# Mutating a nanobody against a Bosea winged helix-turn-helix regulator

A tryptophan near the end of the chain, its broad ring available for packing, marked this site on a winged helix-turn-helix transcriptional regulator from Bosea. All structures and binding changes described here came from computation, not from experiment.

Target sequence: MKTEDMLIGALLRVPAQAIQRRLIKELNAAGFDELRLPHMAVLQFPGPDKVRPGTLAERAGVSKQAINQLLRSLEGFGYIVRSDVQGEGGARLIHFTERGHAAFSKMVDVLRDIEREWSTELGPERFAQLKALLFLVWDSPLAR

Starting nanobody: EVQLVESGGGLVQAGGSLRLSCVASGITLGGMELAWYRQPPGNERDWVATIFRRTTDYADSVKGRFTVSRDNAKNTLYLQMNSLEPEDTATYYCWDQFNRIWGQGTLVTVSS

Predicted starting complex, target first:
Amino acid sequence: MKTEDMLIGALLRVPAQAIQRRLIKELNAAGFDELRLPHMAVLQFPGPDKVRPGTLAERAGVSKQAINQLLRSLEGFGYIVRSDVQGEGGARLIHFTERGHAAFSKMVDVLRDIEREWSTELGPERFAQLKALLFLVWDSPLAR
Amino acid sequence: EVQLVESGGGLVQAGGSLRLSCVASGITLGGMELAWYRQPPGNERDWVATIFRRTTDYADSVKGRFTVSRDNAKNTLYLQMNSLEPEDTATYYCWDQFNRIWGQGTLVTVSS
């Protein structure tokens, strides 16, 4: 199969899904065994800490109802708490618990491991080039 | 070492404008979730505004008057504050969500 036979959407989706599955596997192995793939809609970079639920829904491309179901699940497992709406500047913000911070920190460690593995497999220069190209798209009109 | 340094605070009359800057060192701000918080005298720190990629969000009390923005070339986060009110008097802090780093703060005093 030649590169020209593959469309960019599949080339991005398959590695991204593999990364997410590995993140859940490693998080479960580290003692965060309640976490499942759908929770990644909330836990994905940059995370839910100090963010409104509506902003999380927008980032994930899902309904506010769907995000709230995931947030209730994460709250029930002790990863997050919701702030009181009584504070003007803090209305309905999500906050990590210590368990939430620990899970997120572990996720970052696993991501750094994955990057080292990709760098080894692809070569450091090619991996750096891949990241640089993706970064150009990341905060550009192409990623609207 | 990652550092965030705020500047641009000062004394301003009600109705005036001020632009705050937060310069980062030791980290590239592009792509990060960044926020402004403020602490009024004798009160707790309140959220003001957040920027992540193209998305911004604001506390209701400042919406329409404040604008958060970022200049990636200068590695700097900005807060443009217009139509300032005495209630906006506070020490303003920038916040890096991912690294969990606060700046040292810059004082804004709005006189009537």

Residues are numbered sequentially along each chain, not by an antibody scheme. In the starting model, binder Phe52 in CDR2 lay against that tryptophan, Trp138, and against target Phe45, Pro46 and Arg59. Binder Glu33, Asp57 and Arg70 formed salt bridges with target Arg59, Arg52 and Asp139, respectively.

## Phe52Trp

Predicted affinity fell with Phe52Trp. The phenylalanine had fitted among target Phe45, Pro46, Arg59 and Trp138, whereas the variant could not be placed reliably. The larger ring may have been awkward in this binder, but there were no contacts to confirm it.

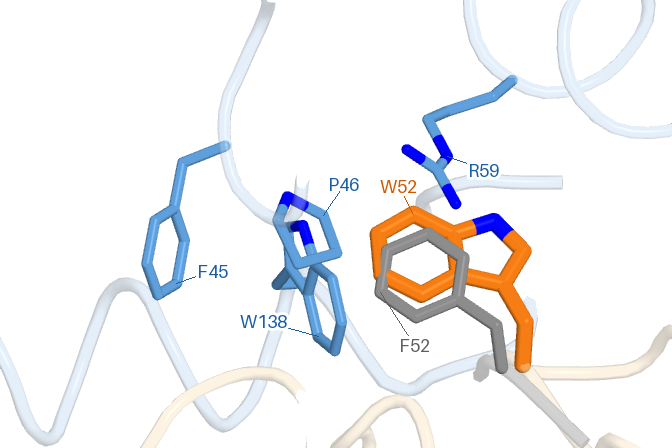
Phe52Trp, with the old side chain in gray, the new one in orange, and target Phe45, Pro46, Arg59 and Trp138 in blue. The close-ups each come from a single predicted structure, whose polar contacts are dashed; some don't hold up in repeat predictions, and the text doesn't count them.

## Phe52Val/Arg53Asn

Computed binding went down sharply with Phe52Val/Arg53Asn, and no dependable pose emerged. Binder Arg53 had hydrogen-bonded to the backbone of target Trp138 and Ala143 and rested against Trp138 and Asp139. Asparagine probably lacked that reach and valine the surface of a ring, though either change could have caused the loss.

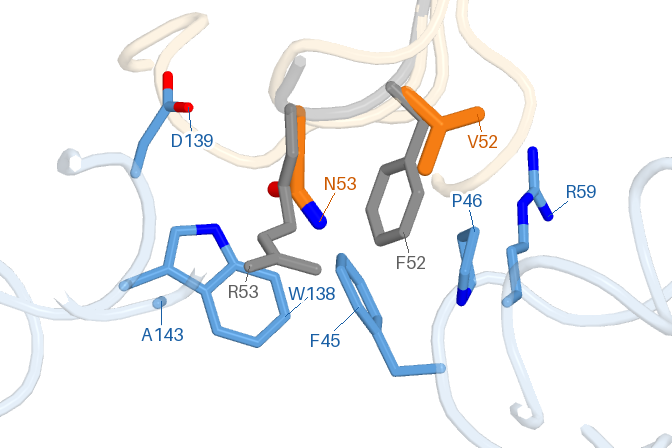
Phe52Val/Arg53Asn laid onto the earlier pose, with target Phe45, Pro46, Arg59, Trp138, Asp139 and Ala143.

## Glu33Asp/Phe52Tyr

Glu33Asp/Phe52Tyr weakened the modelled interaction and left its geometry uncertain. Binder Glu33 in CDR1 had touched target Pro46 and paired with Arg59. Aspartate kept the charge on a shorter arm, which might have strained that salt bridge, but its effect could not be separated from that of the new hydroxyl at position 52.

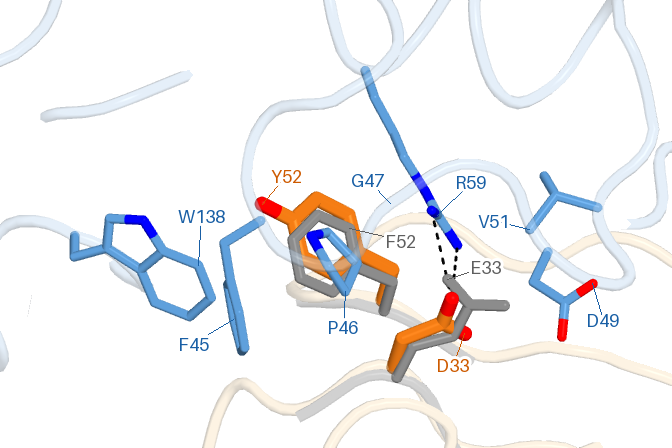
Glu33Asp/Phe52Tyr among target residues including Phe45, Pro46, Arg59 and Trp138.

## Thr55Phe

Predicted binding improved with Thr55Phe in CDR2. The threonine had only grazed target Glu58, while phenylalanine lay against both Glu58 and Arg59, plausibly covering the hydrocarbon stems of these charged helix residues. Elsewhere, binder Asp60 gained a salt bridge to target Arg52, and binder Arg100 lost its packing against target His101. This variant became the working design.

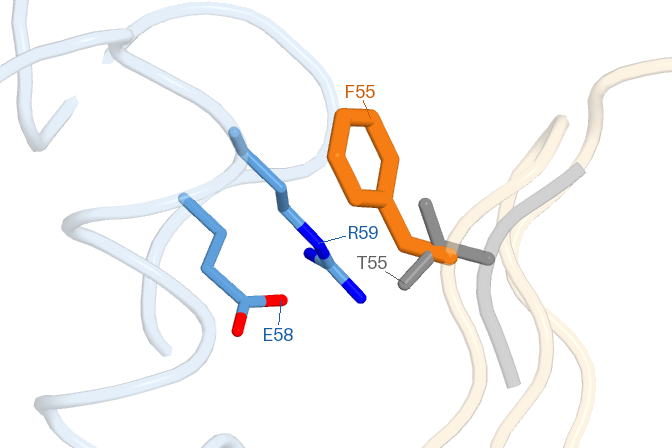
Thr55Phe beside target Glu58 and Arg59.

## Asp57Tyr

Asp57Tyr, also in CDR2, brought a steep fall in predicted affinity. The aspartate had made a salt bridge with target Arg52 and a hydrogen bond with target Thr55. The variant had no trustworthy pose, but trading a compact, paired charge for a bulky neutral ring was a likely cause.

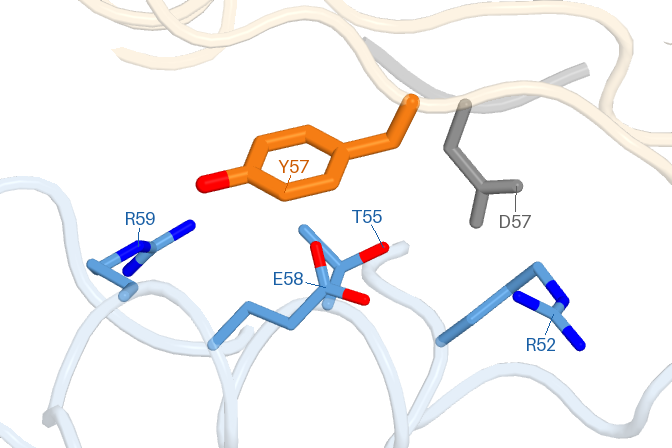
Asp57Tyr with target Arg52, Thr55, Glu58 and Arg59.

## Gly31Tyr/Arg100Gly

The modelled interaction became much weaker with Gly31Tyr/Arg100Gly. Binder Gly31 in CDR1 had sat at the edge of target Phe45, Trp138 and Asp139, and Arg100 in CDR3 had hydrogen-bonded to target His101. Removing one glycine and adding another could have altered both loops, but without a reliable structure the cause stayed open.

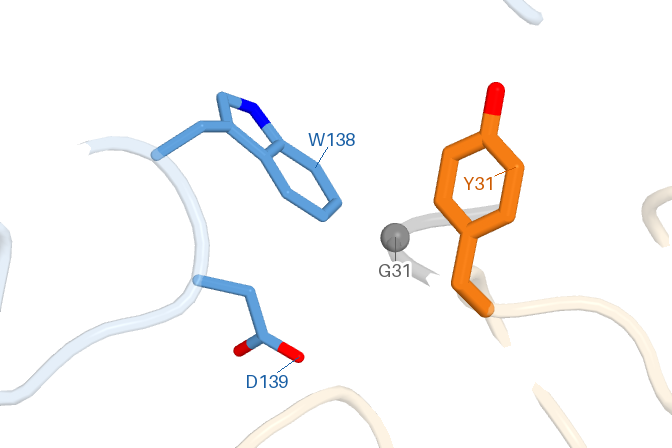
Gly31Tyr near target Trp138 and Asp139.

## Phe55Glu

Phe55Glu greatly reduced predicted binding, and the complex could not be modelled with confidence. The mutation removed the ring that had covered target Glu58 and Arg59. Although glutamate could in principle pair with the arginine, lost packing and repulsion from Glu58 probably mattered more.

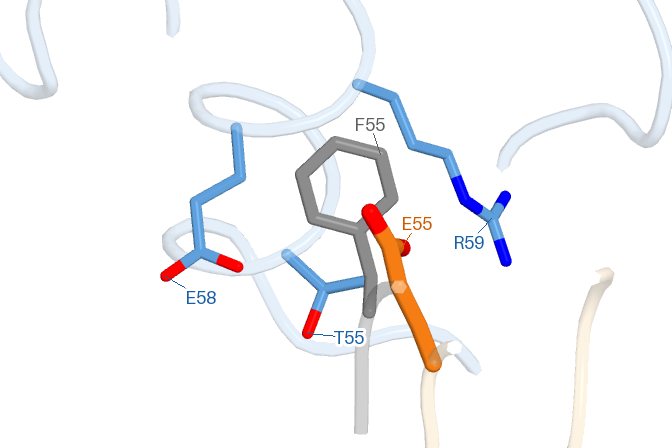
Phe55Glu with target Thr55, Glu58 and Arg59.

## Phe98Leu

Computed binding held about level with Phe98Leu in CDR3. Phenylalanine had reached target Phe45, Phe104 and Val108, whereas leucine retained only Phe45. A smaller hydrophobic side chain therefore seemed sufficient here, but it offered no advantage and Phe98 stayed.

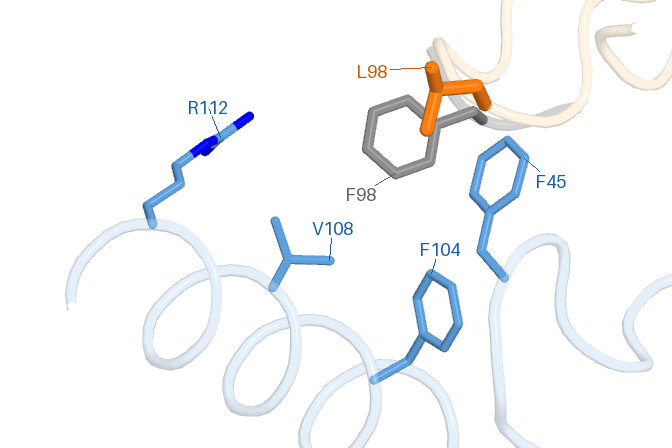
Phe98Leu facing target Phe45, Phe104, Val108 and Arg112.

## Arg100Glu

Arg100Glu left predicted affinity essentially unchanged and was not kept. The arginine's hydrogen bond to target His101 gave way to a glancing contact. Tolerance of a full charge reversal suggested that neither the bond nor the positive charge contributed much.

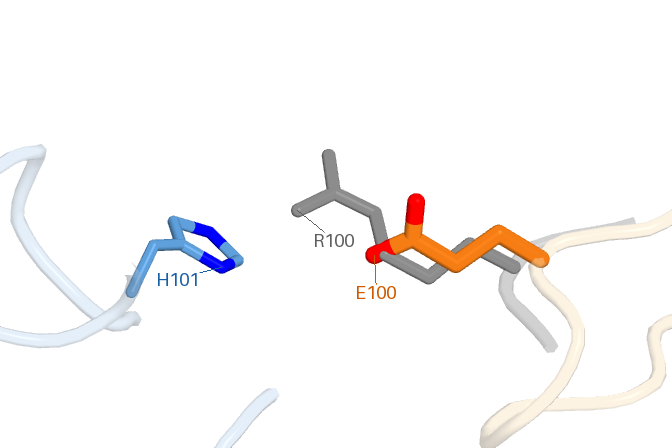
Arg100Glu next to target His101.

## Phe55Pro/Gln97Leu

With Phe55Pro/Gln97Leu, computed binding dropped a long way. Proline touched target Thr55 in place of Glu58 and Arg59. In CDR3, Gln97 had hydrogen-bonded to the backbone of target Asp49, while leucine settled against Phe45, Pro46 and Phe104.

The binder shifted, and its Phe98 gained contacts with target Arg112, but its Glu33 lost the salt bridge to target Arg59. The new contacts apparently did not repay the losses, and neither mutation could be blamed alone.

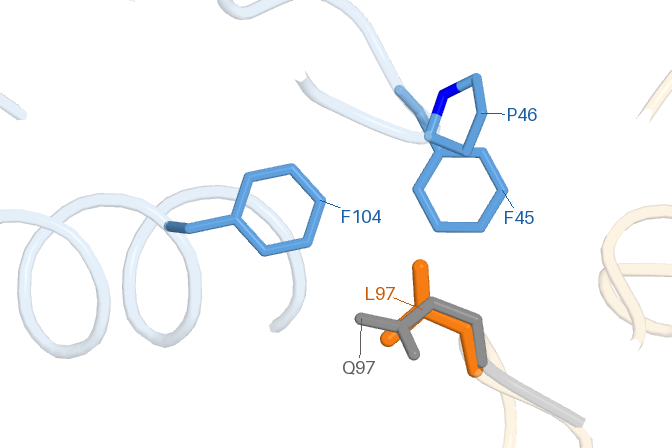
Gln97Leu with target Phe45, Pro46 and Phe104, the old binder laid onto the new pose.

## Gly31Asn

Predicted binding was reduced by Gly31Asn. Where glycine had made only faint contacts, the new residue formed a backbone hydrogen bond with target Asp139. However, the binder moved, separating its Met32 from target Phe45 and its Glu33 from target Pro46. The added bond seemed to come at the expense of neighbouring CDR1 packing.

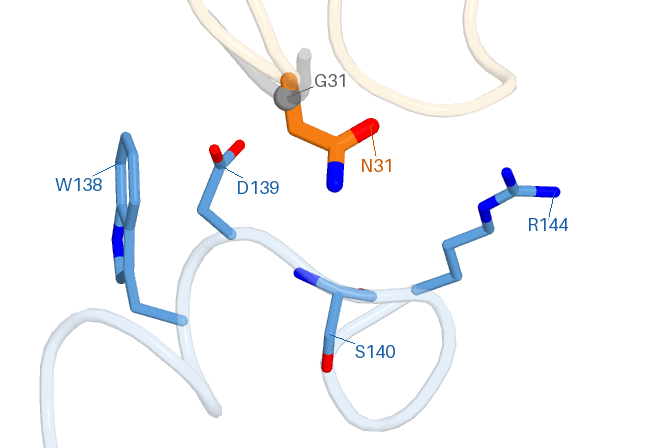
Gly31Asn with target Trp138, Asp139, Ser140 and Arg144, the old binder laid onto the new pose.

## Gly31Pro/Ala59Leu

Gly31Pro/Ala59Leu lowered predicted affinity. Proline reached target Phe135 and Trp138, and Leu59 in CDR2 brushed target Glu88 where alanine had had no steady partner. The pose changed again: binder Met32 moved onto target Pro46, Arg59 and Trp138, and both it and binder Phe52 lost target Phe45. Proline's rigid backbone may have forced this rearrangement, although it was not tested alone.

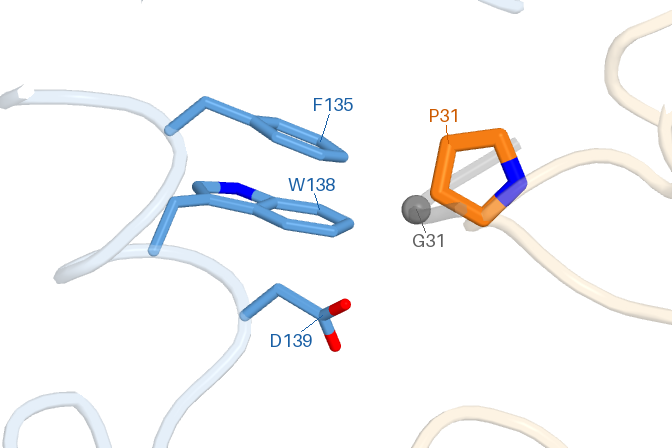
Gly31Pro beside target Phe135, Trp138 and Asp139.

## Gly31Ala/Asp57Leu

A large loss of computed binding followed Gly31Ala/Asp57Leu, with no credible pose. Alanine added just a methyl group, while leucine could reproduce neither the salt bridge to target Arg52 nor the hydrogen bond to target Thr55. The resemblance to Asp57Tyr pointed toward position 57, without clearing the alanine.

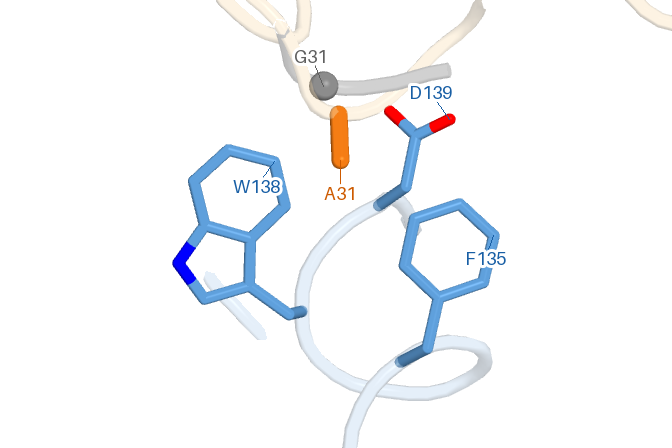
Gly31Ala near target Phe135, Trp138 and Asp139.

## Phe52Trp/Phe98Met

The modelled interaction was about as strong as before with Phe52Trp/Phe98Met, so neither mutation was retained. Tryptophan kept target Pro46, Arg59 and Trp138 but not Phe45, which binder Met32 also lost. Methionine kept target Phe45 and Phe104 but not Val108. Since Phe52Trp alone had been unfavorable in the starting design, its effect appeared to depend on other binder residues, here Phe55 or Met98.

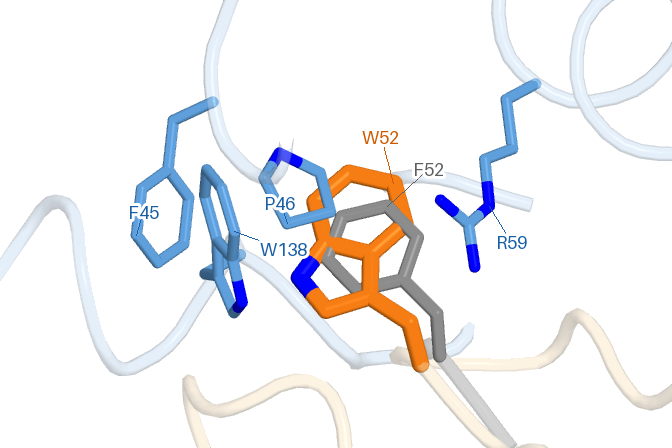
Phe52Trp among target Phe45, Pro46, Arg59 and Trp138.

## Phe52Tyr/Gln97Lys

Predicted affinity rose with Phe52Tyr/Gln97Lys. Glutamine had bonded to the target backbone only at Asp49, whereas lysine bonded at Pro46, Gly47 and Asp49. An ammonium group can donate to several carbonyls in a loop, which may have outweighed the like charge of nearby target Arg59.

Tyrosine held target Pro46, Arg59 and Trp138, although it and binder Met32 no longer met target Phe45. The contacts made lysine the likelier contributor, but no variant isolated it. Both mutations joined Phe55 in the working design.

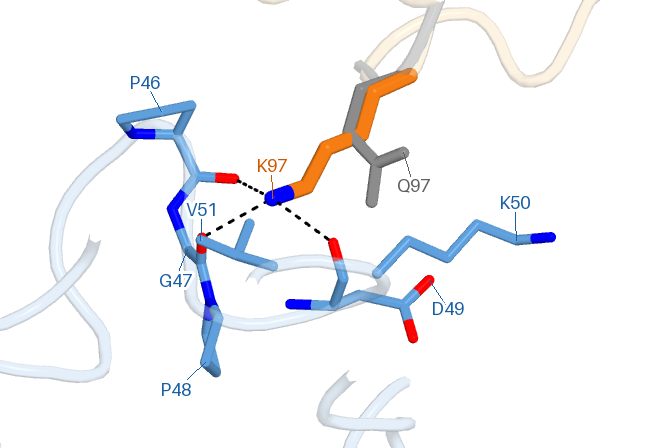
Gln97Lys beside the target stretch from Pro46 to Val51.

## Gly31Tyr

On its own, Gly31Tyr made no appreciable difference to computed binding. The ring lay against target Phe135 and Trp138, where glycine had merely skimmed Phe45 and Trp138. The contacts did not explain why this extra packing brought no gain, and the working design kept glycine.

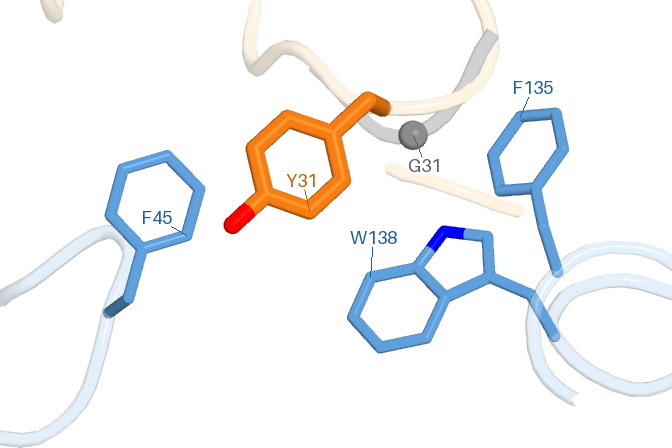
Gly31Tyr with target Phe45, Phe135 and Trp138.

## Arg54Asp/Asp57Thr

Predicted binding was severely reduced by Arg54Asp/Asp57Thr in CDR2. Binder Arg54 had bonded to the backbone of target Ala143 and lain along Arg144, and aspartate instead formed a salt bridge with Arg144. Thr57 gave up target Arg52 and Thr55 for the backbone of Lys50. The binder moved, breaking the bridge between its Glu33 and target Arg59. One new ion pair apparently could not replace two established ones, though each mutation's share was unknown.

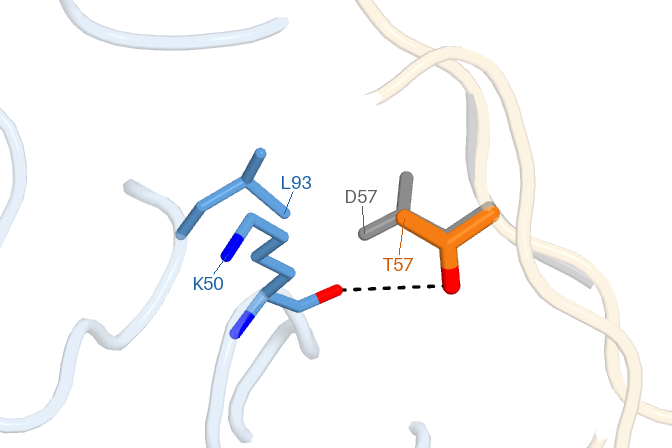
Asp57Thr with target Lys50 and Leu93, the old binder laid onto the new pose.

## Gly31Tyr/Tyr52Trp

Computed binding went up with Gly31Tyr/Tyr52Trp, and both mutations were carried forward. Tyr31 replaced glycine's marginal contacts with packing against target Phe45, Phe135 and Trp138, while Trp52 retained target Pro46, Arg59 and Trp138. Binder Thr28 also reached target Phe135, and binder Gly30 and Arg54 gained backbone hydrogen bonds to target Trp138 and Asp139, respectively.

Because Gly31Tyr alone had been neutral, tryptophan made the difference in its presence. The two rings may have seated CDR1 and CDR2 together, but Tyr52Trp was never tested alone on this background.

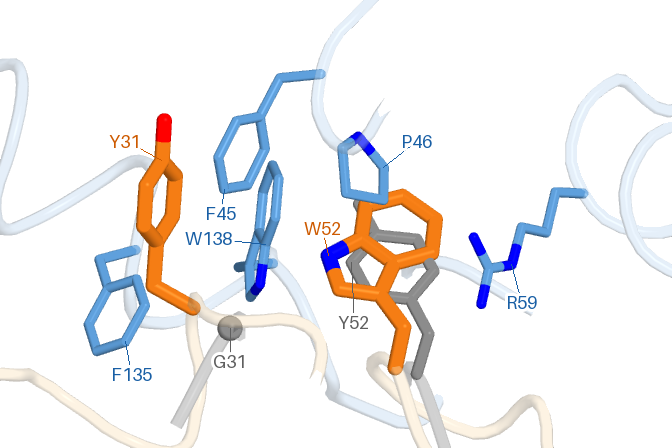
Gly31Tyr/Tyr52Trp among target Phe45, Pro46, Arg59, Phe135 and Trp138.

## Gly31Tyr/Phe52Trp/Thr55Phe/Gln97Lys

The best design overall carried these four mutations. Its interface was modelled with confidence, and its predicted binding was far stronger than that of the starting nanobody.

Final sequence: EVQLVESGGGLVQAGGSLRLSCVASGITLGYMELAWYRQPPGNERDWVATIWRRFTDYADSVKGRFTVSRDNAKNTLYLQMNSLEPEDTATYYCWDKFNRIWGQGTLVTVSS

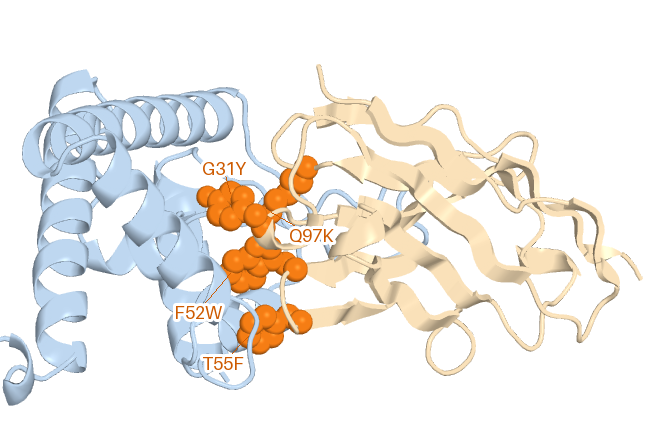
The whole final complex, with the target in pale blue, the binder in pale orange and the side chains that differ from the start as orange spheres.

## What this target wants from a binder

The predictions favored aromatic side chains at binder positions 31, 52 and 55. Phe55, lying over target Glu58 and Arg59, was the only single mutation to raise predicted affinity. Tyr31 and Trp52 did well together around target Trp138, but the preferred ring at 52 varied with its surroundings, so these positions are best explored in combination.

Around the rings, the models favored specific polar partners: Asp57 for target Arg52 and Thr55, Glu33 for target Arg59, Arg53 for the target backbone at Trp138 and Ala143, and Lys97 for the backbone of the target's Pro46 to Asp49 loop. The case for Asp57 was firmest, since every variant that replaced it lost much of its computed binding. The other three were changed only alongside another mutation. Binder position 98 accepted other hydrophobic side chains, and position 100 accepted a charge reversal.

The predictions argued against removing the acid at 57, placing glutamate at 55 or putting asparagine at 31. On the weaker evidence of paired mutations, they also disfavored proline at 31 or 55 and smaller side chains at 52 and 53. Every variant that gained contacts while shifting the binder's pose lost predicted affinity, so the additions to favor are those that leave the pose and its salt bridges in place.